# Side-chain choices in a minibinder for a DUF551 protein

The target, a DUF551 domain-containing protein from a Candidatus Aminicenantes bacterium (possibly one domain of it): MCWVFYSFIQIGENRGKMMEWISVKDRLPDFEKRLVVAYGHCKNPVIQKRIAGPDEDFIELCEYTRQHGFLRGPFLFSATHWMPLPSPPKE

The starting 63-residue minibinder: NEEEEIALFLLELLYDNFDNYYVYRLFKYIAERILSSGDASEEMKEMLEEILFVMRIREEEEQ

The site combined a helical stretch of the target (V46, I47, R50, I51) with strands and loops carrying E60, E63, H68 and L71 through L76. The binder faced it mainly with helices 1 and 3. All structures and binding effects here were computed, and none was measured. Each design made one substitution in the parent, meaning the best sequence up to that point.

## Binder helix 3

The first design changed E to N at position 50, where the binder's glutamate lay against target L76. Predicted binding was about the same, so the starting sequence remained the parent. The shorter, uncharged asparagine made no lasting target contact, while binder E12 gained a salt bridge to target R50, which may have offset the loss.

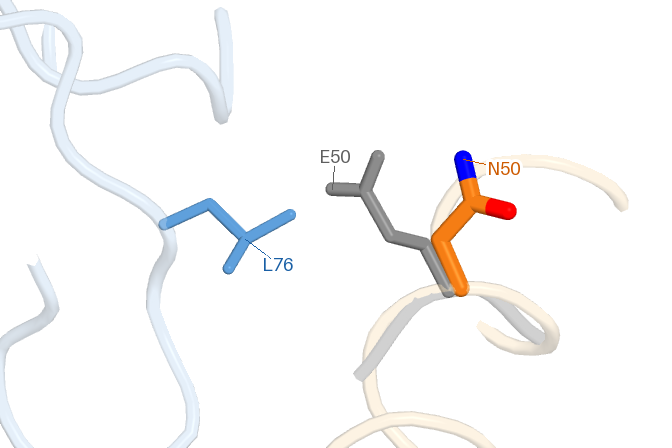
E to N at position 50 near target L76, with the old side chain gray, the new one orange and target residues blue. Dashes in these pictures mark polar contacts in a single prediction; the description keeps to bonds found in a majority of the models.

Next came I to F at position 57, whose isoleucine touched target H68. Predicted affinity rose, and this became the parent. The phenylalanine reached both Q67 and H68, while binder F53 picked up H68 and binder V54 picked up L71. Broader coverage of this target loop and the adjoining strand probably contributed.

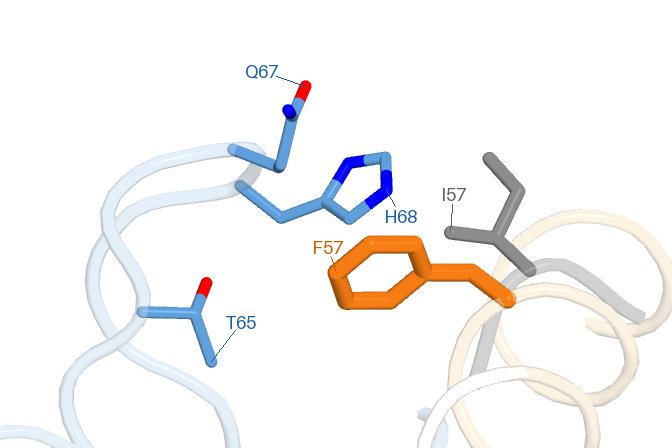
I to F at position 57, with target T65, Q67 and H68.

E to F at position 50 replaced the glutamate beside target L76 with an aromatic ring. This was expected to hurt and was dropped. The ring did touch L76, but binder V54 lost its own contact there, so the extra bulk may have displaced useful packing.

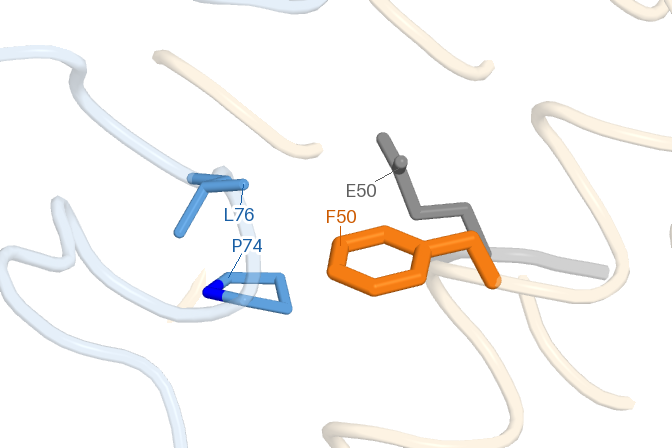
E to F at position 50, with target P74 and L76.

The methionine at position 55 rested on target P74. Changing M to W made predicted binding much weaker, and methionine stayed. Tryptophan still met P74, but binder F18 no longer did. A large, rigid indole probably crowded a spot that a flexible chain could share.

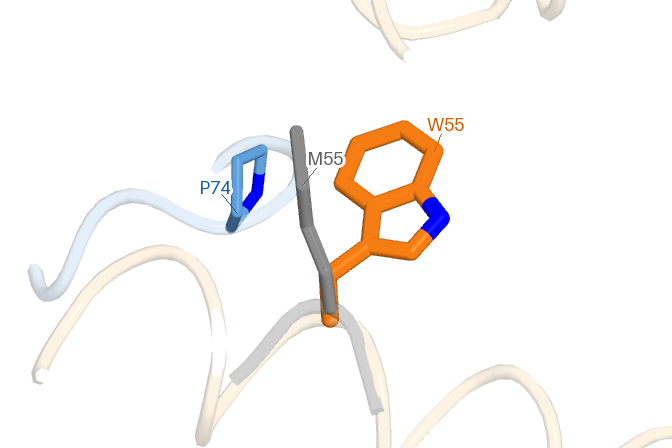
M to W at position 55, with target P74.

M to I at position 44 altered a binder residue with no consistent target contact. The design was superior by the score and became the parent. Isoleucine made no such contact either. Binder V54 gained target H68 while binder L11 lost I47 and F75, and these shifts did not explain the improvement.

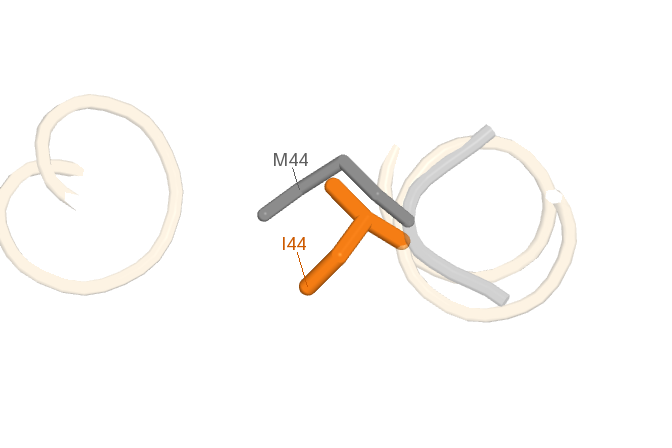
M to I at position 44, with no target residue close enough to draw.

F to W at position 53 enlarged a ring that only grazed target H68. Predicted affinity hardly moved, and the parent was kept. Tryptophan settled more fully against H68, and binder R58 gained a hydrogen bond to the backbone of target G73, but the added contact brought no clear benefit.

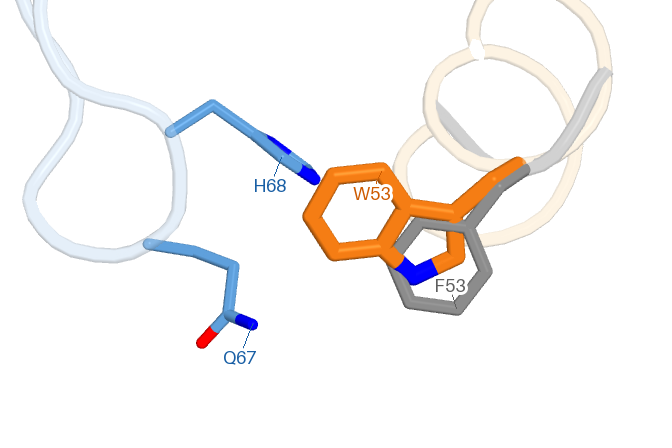
F to W at position 53, with target Q67 and H68.

## The flanks at target R50 and H68

In helix 1, E to D at position 12 shortened an acidic side chain that leaned against target R50. This was predicted to boost binding and was carried forward. Aspartate kept the contact and added a salt bridge, while binder L8 and L11 shifted from target V46 toward R50. The shorter chain probably held its charge in a better place for the arginine.

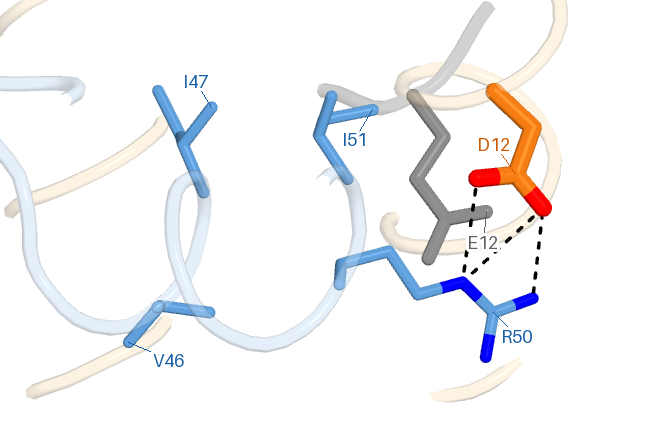
E to D at position 12, with target V46, I47, R50 and I51.

By now, binder F57 covered target T65, Q67, H68 and L71. With F to A at position 57, predicted binding was essentially unchanged, and the parent stood. Alanine merely brushed H68 and neighboring contacts were lost, but binder E61 gained a hydrogen bond to H68, perhaps compensating. Despite its earlier advantage over isoleucine, the ring appeared dispensable in this parent.

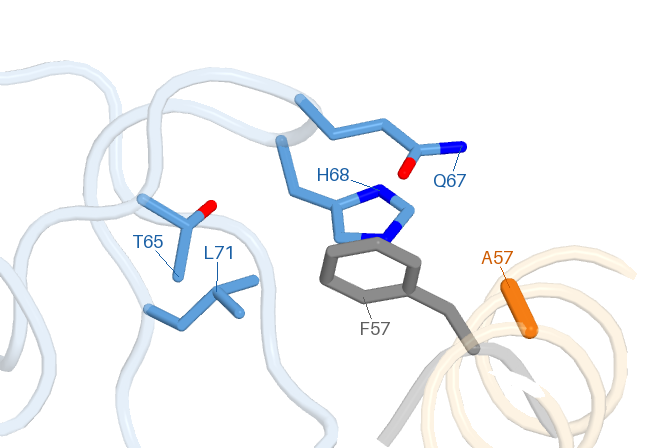
F to A at position 57, with target T65, Q67, H68 and L71.

L to K at position 11 put a charge in place of a leucine touching target I47, R50 and F75. Predicted affinity fell, so leucine was retained. Lysine still reached I47 and R50 but lost F75, and its positive charge sat close to that of R50. Repulsion and poorer hydrophobic packing were both plausible causes.

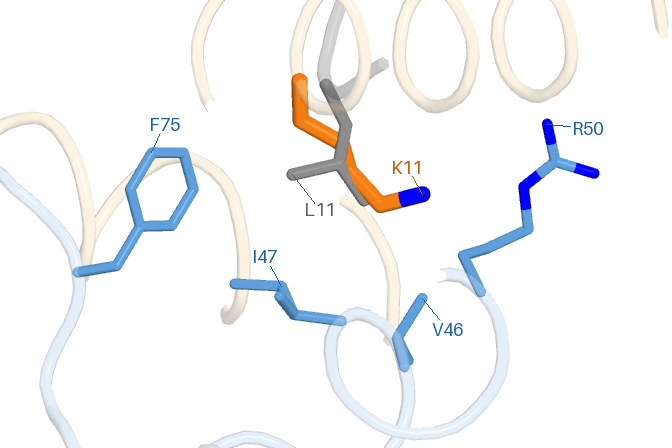
L to K at position 11, with target V46, I47, R50 and F75.

## The earlier turns of helix 3

Binder I51 sat against target I47, P74 and F75. I to V at position 51, which removed a single carbon, was predicted to diminish binding and was not kept. Valine held P74 and F75 but fell short of I47, and binder L8 and L11 left target R50. The full length of isoleucine seemed useful for spanning the target's helix and loop.

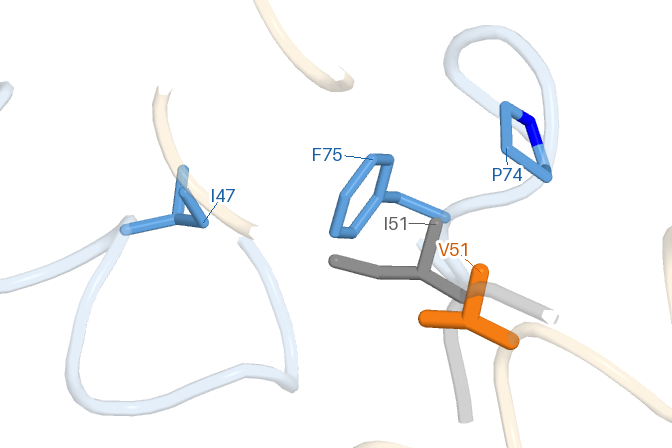
I to V at position 51, with target I47, P74 and F75.

I to V at position 44 made the same trim where the isoleucine just skimmed target V46. The prediction showed no real difference, leaving the parent in place. Valine had no persistent target contact, suggesting that the marginal touch had been worth little.

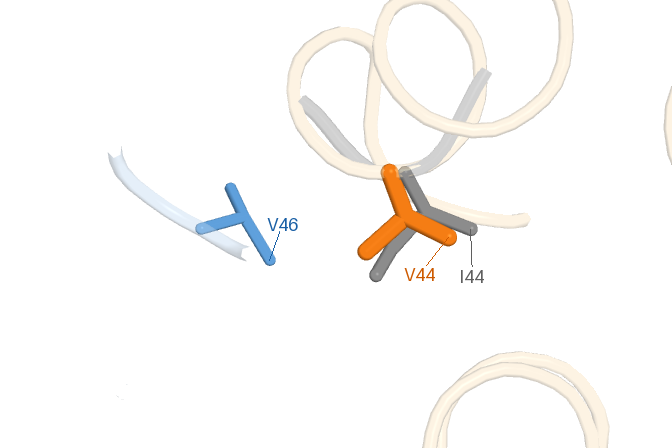
I to V at position 44, with target V46.

E to K at position 46 reversed the charge of a binder residue with no regular target partner. The design was inferior by the score and was set aside. Lysine found no partner either, although binder L8 and L11 moved from target R50 back to V46. The direct contacts gave no explanation, leaving longer-range electrostatics as one possibility.

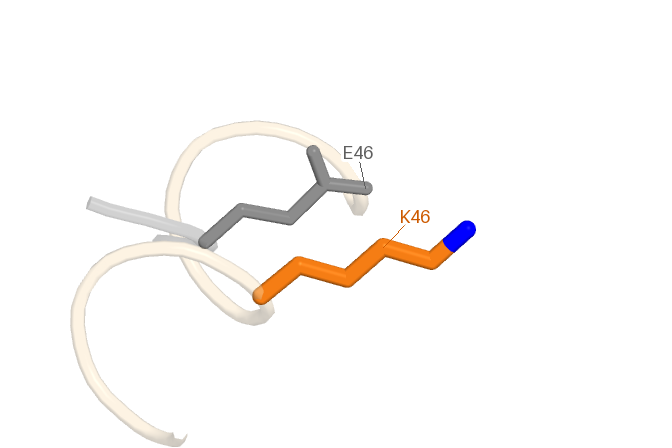
E to K at position 46, with no target residue near enough to show.

## Along target R72 to L76

L to E at position 14 swapped out a leucine that lay over target P74 and F75. Predicted binding was far weaker, and the substitution was discarded. The complex could not be modelled reliably, so no new contacts could be read from it. Burying a carboxylate against proline and phenylalanine would likely be costly, since neither side chain can replace the water it gives up.

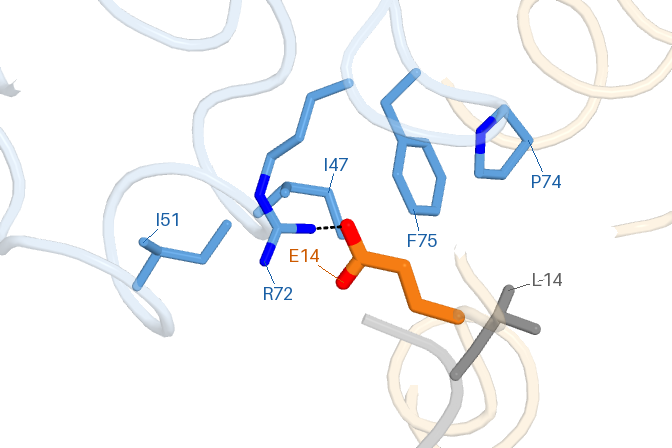
L to E at position 14, with target I47, I51, R72, P74 and F75.

E to N at position 50 came up again in the current parent, with the glutamate still against target L76. This time predicted affinity fell sharply, and glutamate stayed. As before, asparagine had no stable target contact. The contacts did not account for the different outcome, but a substitution tolerated in the starting sequence had become costly after changes at positions 12, 44 and 57.

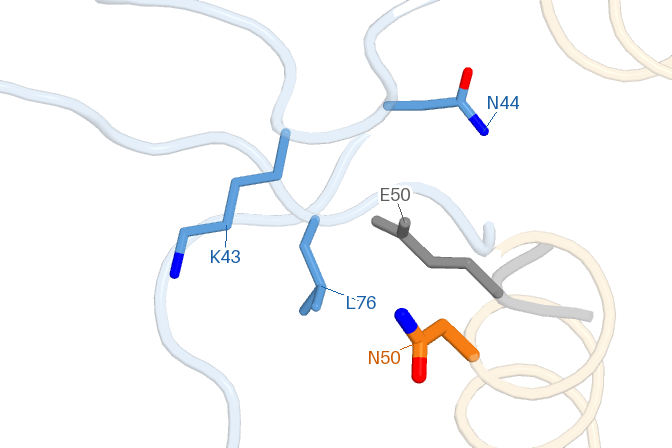
E to N at position 50, with target K43, N44 and L76.

E to K at position 50 gave the same neighbor of target L76 a long, positive side chain. It was expected to hurt and was not adopted. Lysine failed to hold L76, and binder L8 and L11 slipped off target R50. Length alone evidently could not stand in for glutamate.

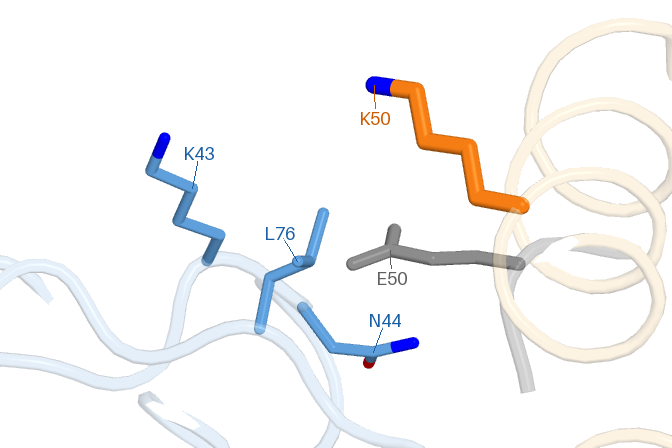
E to K at position 50, with target K43, N44 and L76.

Y to Q at position 15 replaced a tyrosine that nestled against target I51, R72 and F75 and hydrogen-bonded to E60, with a further backbone hydrogen bond to R72. The substitution was predicted to diminish binding severely, so tyrosine remained. Glutamine kept only I51 and F75, and binder D16 and F18 lost R72 as well. The tyrosine probably organized this region, offering a flat packing surface and a hydroxyl that reached E60.

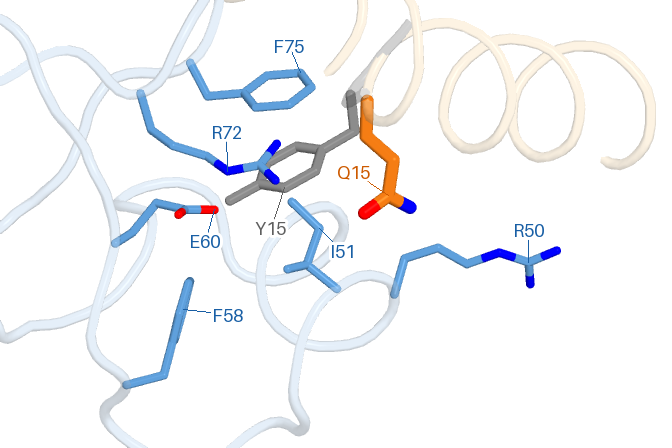
Y to Q at position 15, with target R50, I51, F58, E60, R72 and F75.

D to Q at position 16 neutralized an aspartate that formed a salt bridge with target R72. Predicted binding held roughly level, and the parent did not change. Glutamine made only a glancing contact with R72. The bridge apparently added little, as often happens when water competes for the charges.

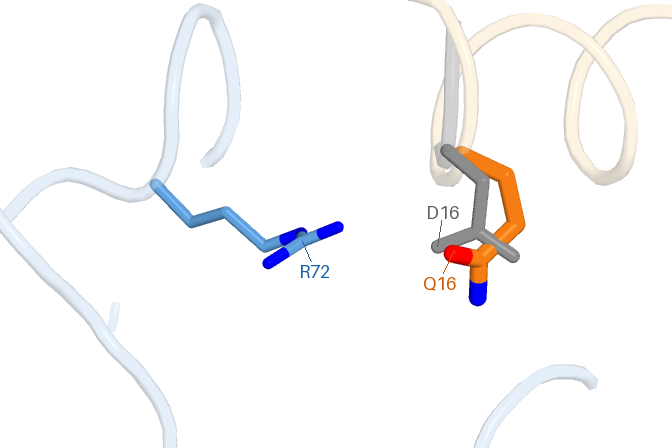
D to Q at position 16, with target R72.

E to F at position 50 was also repeated in this parent, again replacing the glutamate on target L76. Predicted binding was much weaker, and the design was dropped. The ring touched L76, while binder L8 and L11 lost target R50. Since phenylalanine kept the L76 contact and still did poorly, glutamate's charge or shape probably mattered beyond that contact.

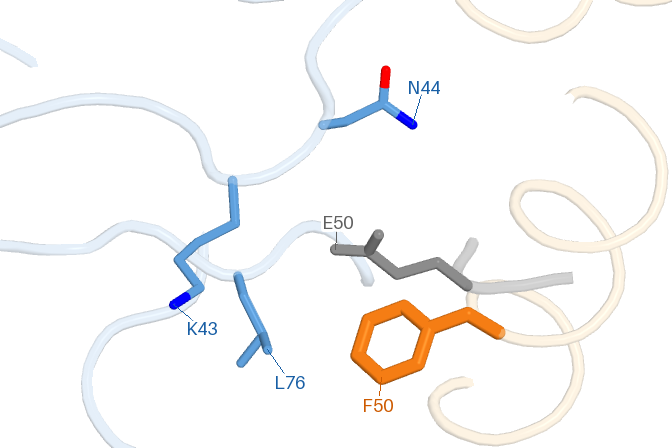
E to F at position 50, with target K43, N44 and L76.

## The whole interface

The best design carried I to F at position 57, M to I at position 44 and E to D at position 12: NEEEEIALFLLDLLYDNFDNYYVYRLFKYIAERILSSGDASEEIKEMLEEILFVMRFREEEEQ

Its predicted binding was far stronger than that of the starting sequence, and its interface was modelled with confidence.

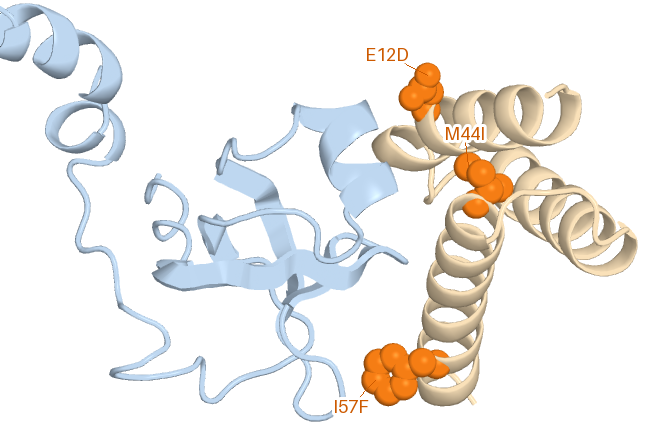
The final complex, with the target pale blue, the binder pale orange and side chains that differ from the start as orange spheres.

The predictions favored a closely fitted hydrophobic center over target I47, P74 and F75, made from binder L11, L14, I51 and M55, with tyrosine at position 15 linking it to target E60 and R72. They disfavored lysine at 11, glutamate at 14, glutamine at 15, a smaller residue at 51 and a bulky indole at 55.

Around that center, they favored aspartate at binder position 12 to pair with target R50, glutamate at 50 beside target L76, and glutamate over lysine at 46. Isoleucine or valine suited position 44. Positions 16, 53 and 57 allowed more freedom, though phenylalanine was preferred to isoleucine at 57. For this target, the predictions favored preserving the central packing and the acidic residues at 12, 46 and 50 over adding bulk at the edges.